# Designing a minibinder against MraZ

The target was the bacterial transcriptional regulator MraZ: MLRRASKRKKSSFTKVSEDKVFLGSYRPSFNLKSRRIALPKKLRDYLATSKIILSFGFEKCIFGFDIKAWEKESARSVGLPLTERSARDIRRFIFSGAEHIKLDDQGRFVIPNSLLEYAQIKKPTIIGAGDHFEIWDESIWQGHKDKLQRVNR

The starting binder was a helical miniprotein: SHFLIRNAFGSAMKEYAEFGPSEEGKKAAKELGKEFLKFFKKYMPELYEEMLKDYKEFLEALS

The predicted pose of the binder on its target:
């Protein structure tokens, strides 16, 4: 018997491997004046619709989500008791920074100026981060990668 | 699976740790994290172990 037929967290593994697994690193076309960016086809293929959510990233980047996945995950926070400070903080973070974004027929969308300014984007790179993707300024992203490589795990 | 809530937790602690004098910010972030952990244990117990792991990793990053 080499291994169990299924892993201990079957539903968790199955969901990740079947639904949304954003992979890779891309240098998309981008027009800074119009703030229009093309979402790479490989990332677009994992979207349920032509709609996404953009929000502030944890670091100086932009988080991007499939709108259906975002709606499903964010719904948990709506039922939490408003009398609890932690529930209010969770809801404020999740919803106040999020914007609905629609892709055009060519897979392009406009980045809100506030998100571009937050992430300091002049020339973007897009990375897959598993259940979401991230938009970074290319120079800032390269700096992070260089620091990690220099530290030598 | 619970990325949005985990990110909200981590972001809140990071913001507190970065406010004001460094040691006061770090103390405030630790106390906020404990408050969140009690909240998760009561209202979202299925997330508690993941959040506790996130909290411990946050504490290590502060040291």
């Amino acid at each position: 018997m080499l291994r169990r037929a299924s892993k201990r967290k079957k539903s968790s593994f199955t969901k990740v491997s079947e639904d949304k697994v954003f992979l890779g690193s891309y240098r998309p076309s981008f027009n800074l004046k119009s703030r229009r960016i093309a979402l790479p086809k490989k990332l677009r293929d994992y979207l349920a619709t032509s709609k996404i959510i953009l929000s502030f990233g944890f670091e100086k980047c932009i988080f991007g989500f499939d709108i259906k996945a975002w709606e499903k995950e964010s719904a948990r926070s709506v039922g939490l008791p408003l009398t609890e400070r932690s529930a209010r903080d969770i809801r404020r973070f999740i919803f106040s920074g999020a914007e609905h974004i629609k892709l055009d027929d060519q897979g392009r969308f406009v980045i809100p100026n506030s998100l571009l300014e937050y992430a300091q984007i002049k020339k973007p790179t897009i990375i897959g981060a598993g259940d979401h993707f991230e938009i970074w300024d290319e120079s800032i992203w390269q700096g992070h990668k260089d620091k990690l490589q220099r530290v030598n795990r | 699976s619970h990325f949005l809530i985990r990110n909200a937790f981590g972001s809140a602690m990071k913001e507190y740790a970065e406010f004001g004098p460094s040691e006061e910010g770090k103390k405030a972030a630790k106390e906020l994290g404990k408050e969140f952990l009690k909240f998760f244990k009561k209202y979202m117990p299925e997330l508690y172990e993941e959040m506790l792991k996130d909290y411990k990793e946050f504490l290590e990053a502060l040291s």

The site on MraZ combined a hydrophobic surface (Phe58, Phe63, Phe65, Leu80, Ile90, Phe93, Ile94) with charged residues such as Arg76, Glu84 and Asp89. The binder's first two helices covered most of it, joined by a loop and the start of helix 3.

All structures and effects on binding were computed, not measured. Each trial mutated the best binder so far, called the template, and was compared with it.

## The end of helix 2 and the adjoining loop

In trial 1, M44S left a weaker predicted binder. The loop's Met44 had rested against target Arg76 and Leu80, and the variant could not be placed reliably. Serine was probably too short and polar to cover that patch.

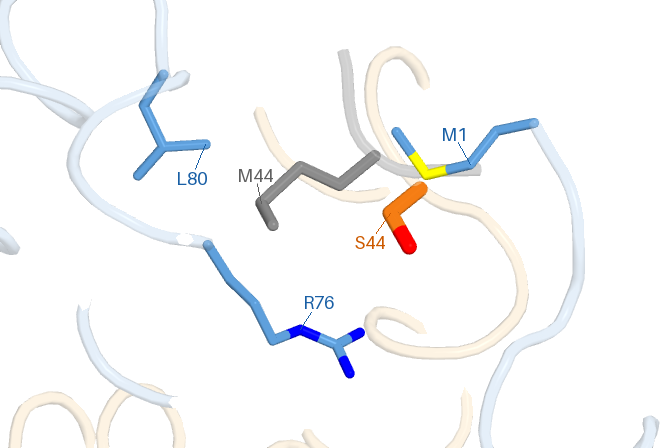
M44S near target Arg76 and Leu80, with the old side chain gray, the new one orange and target residues blue. These views use one predicted model apiece and draw its polar contacts as dashes; the discussion ignores those that don't recur across predictions.

With F39L and Y43H, trial 2 was expected to underperform the template badly. In helix 2, Phe39 had lain against target Leu80, Glu84, Ser86 and Ala87, while Tyr43 touched Pro81 and hydrogen-bonded to Glu84. No dependable pose emerged, and the two mutations could not be judged separately.

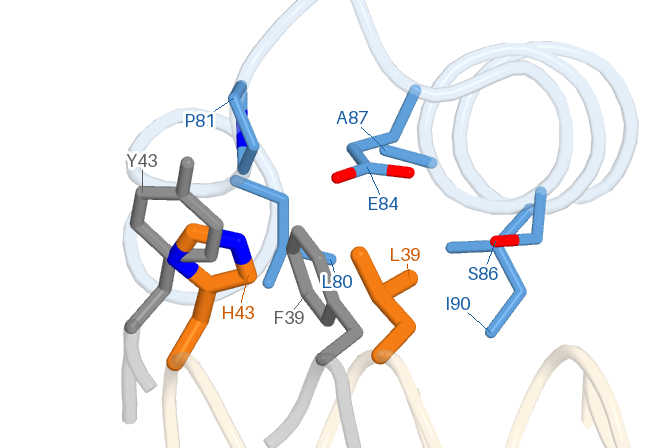
F39L and Y43H with target Leu80, Pro81, Glu84 and Ala87.

## Helix 1 and its neighbours

Predicted affinity increased in trial 3 following N7A and S11I, and both were carried forward. In helix 1, Ala7 kept asparagine's contact with target Phe93 and added Phe58. Ile11 gave up serine's contact with Phe58 but spanned target Asp89, Ile90 and Phe93. Nonpolar side chains plausibly suited this greasy surface, although the pose also shifted and neither mutation was tested alone.

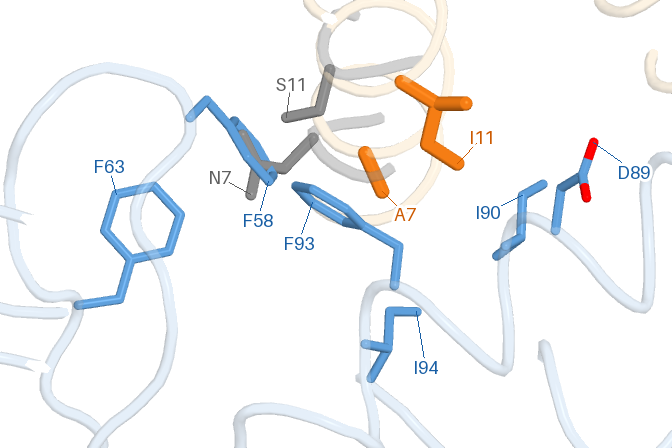
N7A and S11I with target Phe58, Asp89, Ile90 and Phe93.

Trial 4 combined F36W and E46I, which on this prediction would make binding much weaker. Phe36 in helix 2 had packed against target Ser86 and Ile90, and Glu46 in helix 3 had formed a salt bridge with target Arg76. The variant's placement was uncertain. Tryptophan may have been too bulky, and isoleucine offered no charge.

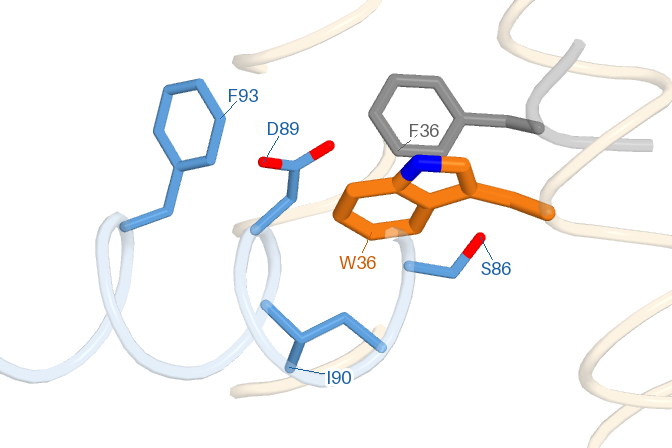
F36W with target Ser86, Asp89, Ile90 and Phe93.

In trial 5, L4F and M44Q left a far weaker predicted binder, with no trustworthy pose. Leu4 in helix 1 had met target Arg76 and Ser77, where a rigid ring might not fit. Glutamine retained roughly methionine's length but brought a polar amide toward target Leu80. Either could have been responsible.

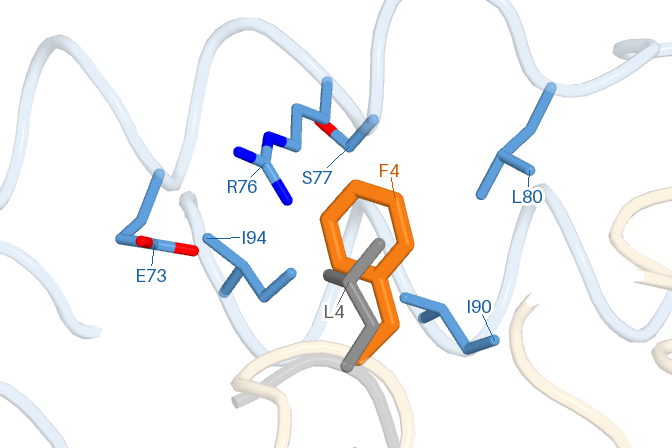
L4F with target Glu73, Arg76, Ser77 and Leu80.

With G10A and Y43H, trial 6 was expected to outbind the template, and it took its place. Gly10 had made no steady contact, whereas Ala10 reached target Phe58 and Phe93; alanine also generally stabilizes helices. His43 preserved tyrosine's contacts, including the hydrogen bond to target Glu84, and binder Lys42 gained a salt bridge to that glutamate. Credit could not be divided, but histidine's tolerance here cast suspicion on F39L in trial 2.

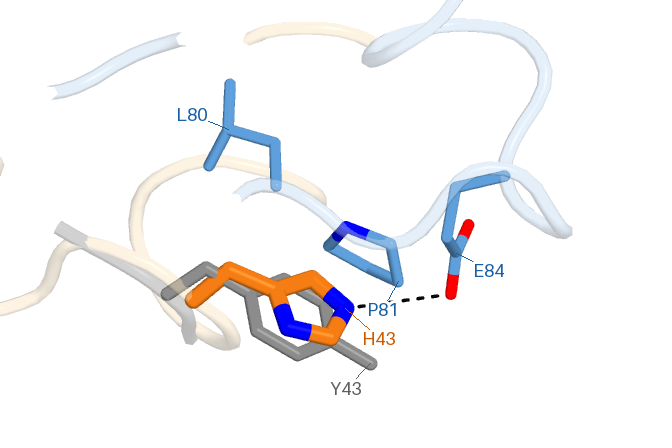
Y43H with target Leu80, Pro81 and Glu84.

## Helices 2 and 3 and their surroundings

Predicted affinity fell sharply in trial 7 following F39L and E46D. Asp46 maintained the salt bridge to target Arg76. Leu39 still touched target Leu80, Ser86 and Ala87 but lost Pro81 and Glu84, and the pose shifted. This suggested that leucine could not replace the ring's broad face, although the shorter acid may have contributed.

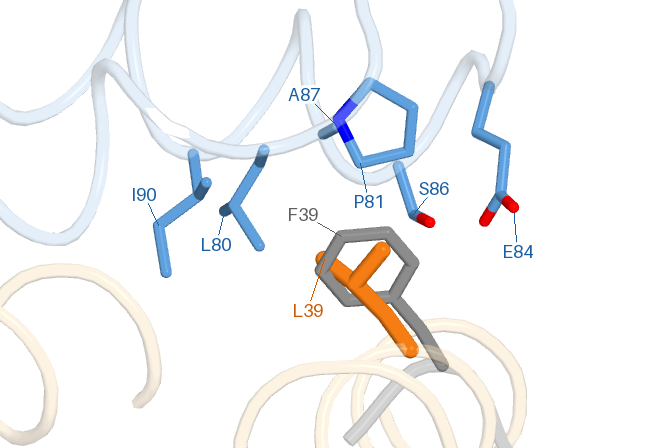
F39L with target Leu80, Pro81, Glu84 and Ala87.

In trial 8, K14M and F39L would, by this calculation, greatly weaken binding. Lys14 in helix 1 had leaned on target Phe93, and the variant found no reliable position. The effect of Met14 remained unknown, since F39L had also accompanied earlier large losses.

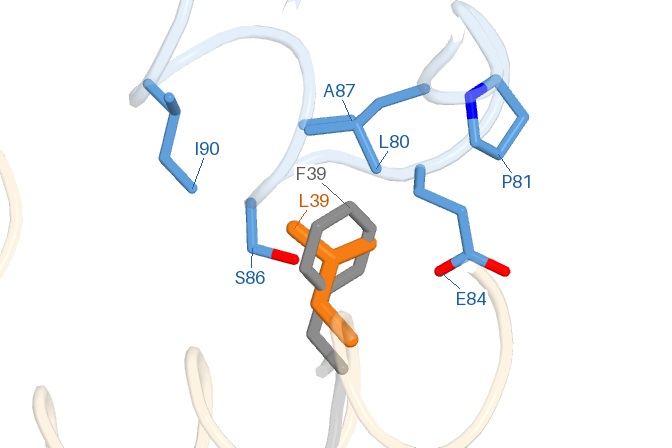
F39L beside target Leu80, Ser86, Ala87 and Ile90.

Trial 9, L47I, left a weaker predicted binder. Neither side chain at this helix 3 position steadily touched the target, yet binder His43 and Met44 lost contact with target Arg76, and binder Phe3 with target Trp70. Isoleucine, which branches close to the backbone, may have disturbed the binder's own packing.

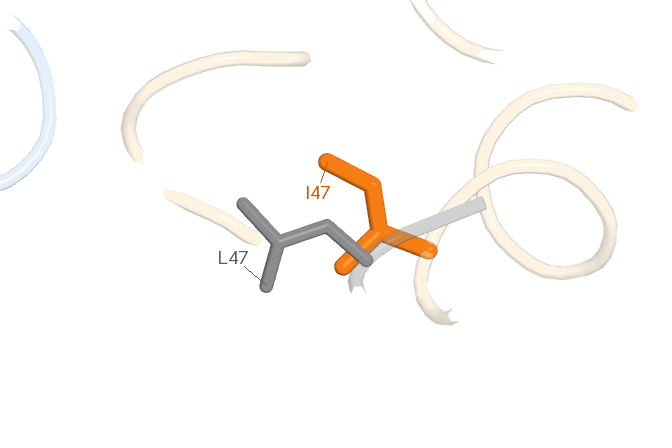
L47I, with no target residue close enough to be drawn.

With L32K, trial 10 was expected to outbind the template, and the mutation was kept. Leu32 in helix 2 had no lasting target contact. Lys32 formed a salt bridge with target Asp89, which binder Phe36 now touched as well. The long, positive side chain probably helped by pairing with an acid at the edge of the hydrophobic surface.

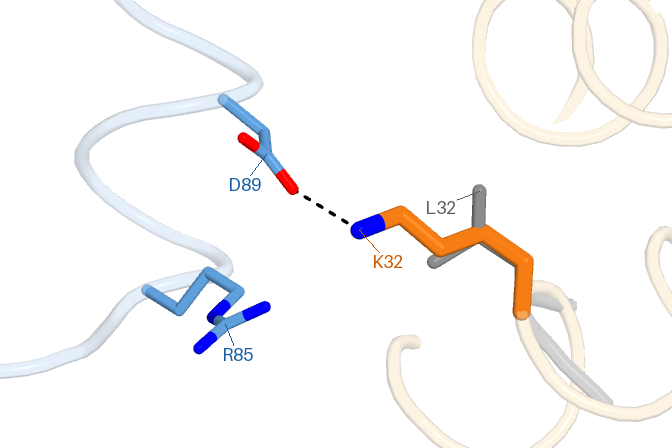
L32K with target Arg85 and Asp89.

Predicted affinity dropped steeply in trial 11 following F39V and E46K. Val39 retained target Glu84 and Ser86 but lost the nonpolar Leu80, Ala87 and Ile90. Lys46 abandoned the salt bridge to target Arg76, whose charge it now shared, and binder Met44 also lost that arginine. Both reduced packing and lost charge pairing plausibly mattered.

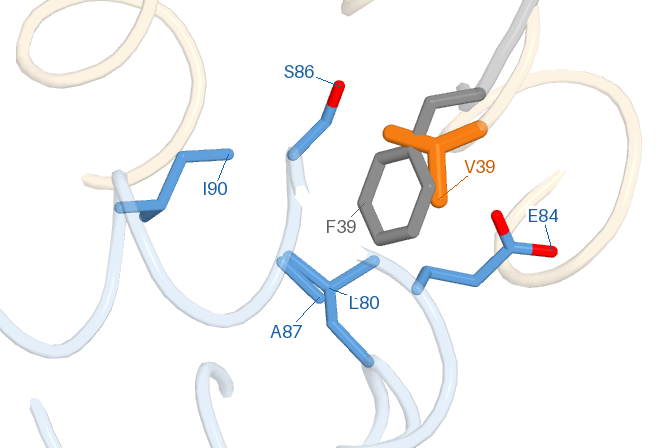
F39V with target Leu80, Glu84, Ser86, Ala87 and Ile90.

## Helix 1 at the aromatic patch

Trial 12 introduced A7M, which on this prediction would make binding much weaker. Met7 kept target Phe93 and reached Ile94 but lost Phe58, while binder Phe3 came away from target Phe58 and Phe63. Being nonpolar was apparently not enough: the longer side chain probably kept helix 1 from seating as before.

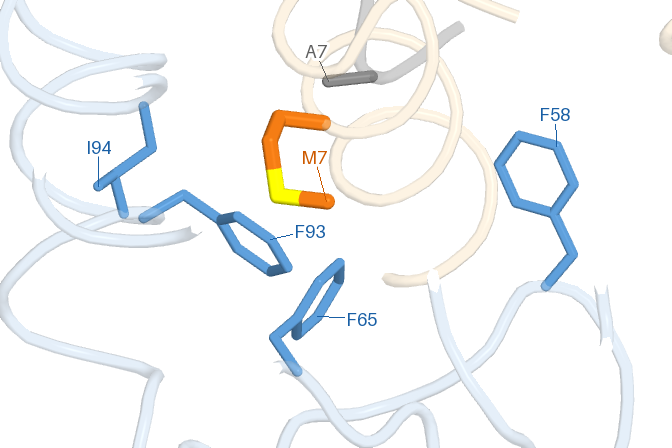
A7M with target Phe58, Phe65, Phe93 and Ile94.

In trial 13, R6W and I11M left a far weaker predicted binder. Arg6 had rested on target Phe58, whereas Trp6 met Phe63. Met11 kept isoleucine's partners. Binder Phe3 again lost target Phe58 and Phe63, and binder Leu4 lost target Arg76. The bulky tryptophan may have displaced Phe3, although it was not tested alone.

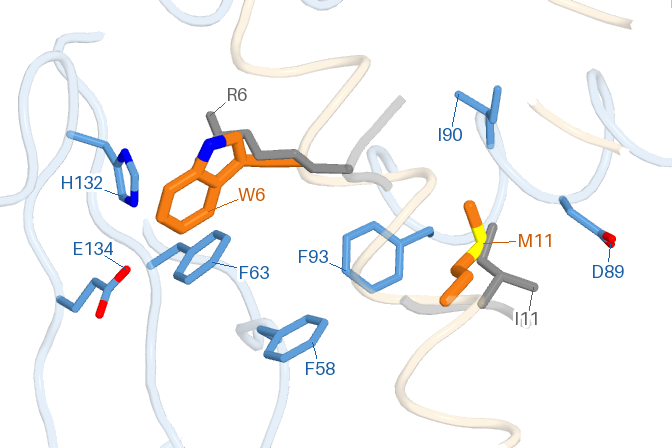
R6W and I11M with target Phe58, Phe63, Ile90 and Phe93.

## The patch around target Leu80 and Ala87

With R6L and F39R, trial 14 was expected to fall far short of the template, and no convincing pose was found. The mutations replaced the arginine lying on target Phe58 and put a charge where Phe39 had covered target Leu80, Ala87 and Ile90. Burying that charge would probably be costly, while leucine's share was unclear.

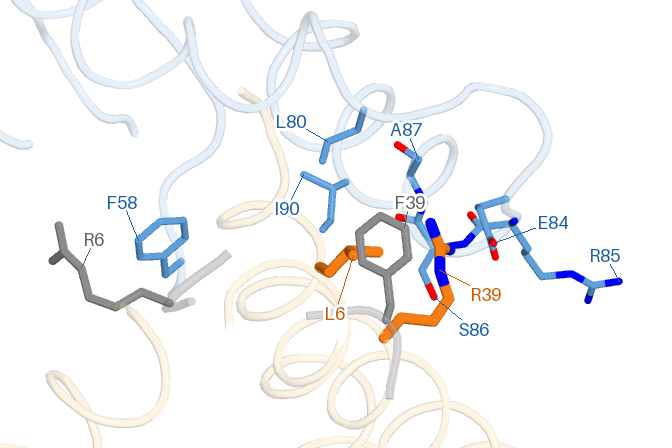
R6L and F39R, laid onto the earlier design's pose, with target Phe58, Leu80, Ala87 and Ile90.

Predicted affinity decreased greatly in trial 15 following F39E and M44D, again without a dependable pose. Acids replaced two nonpolar side chains that had both touched target Leu80. They likely suited it poorly, and target Glu84 may also have repelled Glu39.

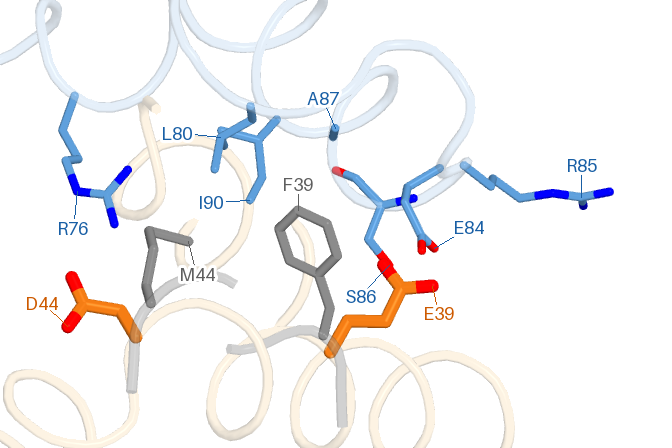
F39E and M44D, laid onto the earlier design's pose, with target Arg76, Leu80 and Glu84.

In trial 16, F39H would, by this calculation, make binding much weaker. His39 touched target Pro81 and hydrogen-bonded to Glu84 but lost Leu80 and Ile90. This lone mutation suggested that a smaller, polar ring could not replace phenylalanine's hydrophobic packing, even with an added hydrogen bond.

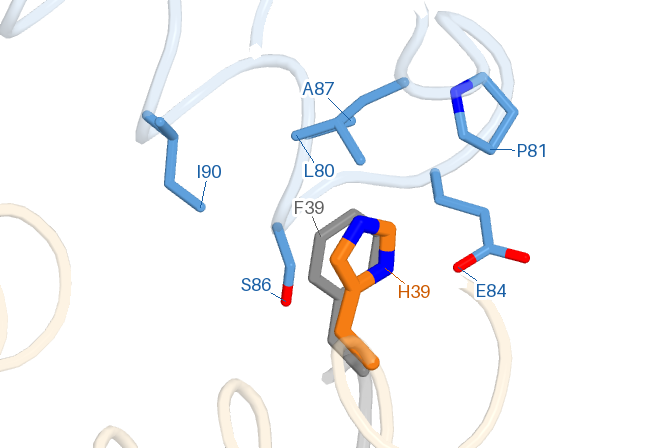
F39H with target Leu80, Pro81, Glu84 and Ile90.

## What the MraZ site favored

The best design came from trial 10 and carried N7A, G10A, S11I, L32K and Y43H. It had a confidently modelled interface and was predicted to bind far better than the start.

Its sequence was: SHFLIRAAFAIAMKEYAEFGPSEEGKKAAKEKGKEFLKFFKKHMPELYEEMLKDYKEFLEALS

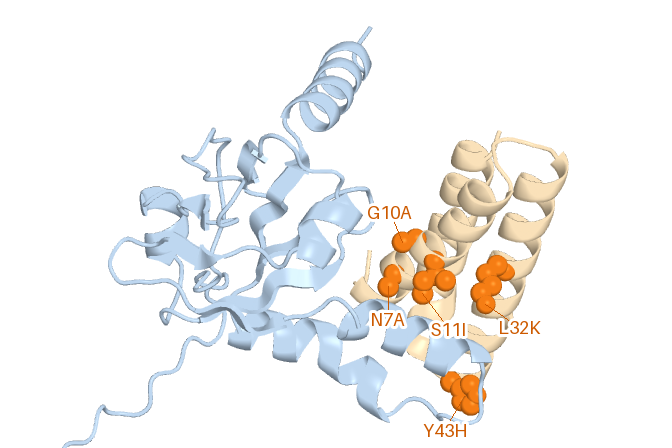
The final complex, with the target pale blue, the binder pale orange and side chains that differ from the start as orange spheres.

The predictions favored a close nonpolar fit along binder helix 1: small alanines at 7 and 10 against target Phe58 and Phe93, isoleucine at 11 over target Ile90, and Phe3 seated among the target's aromatic rings. Further along, they favored binder Phe39 and Met44 covering target Leu80, with binder Phe36 on target Ile90. Around the rim, the preferred design paired binder Lys32, Lys42 and Glu46 with target Asp89, Glu84 and Arg76, respectively, and His43 hydrogen-bonded to that glutamate.

The predictions argued against smaller, polar or charged replacements for binder Phe39, a short polar residue at 44, a long side chain at 7 and isoleucine at 47. Extra bulk at 4, 6 or 36 and loss of the acid at 46 also looked unfavorable, though these were seen only alongside other mutations.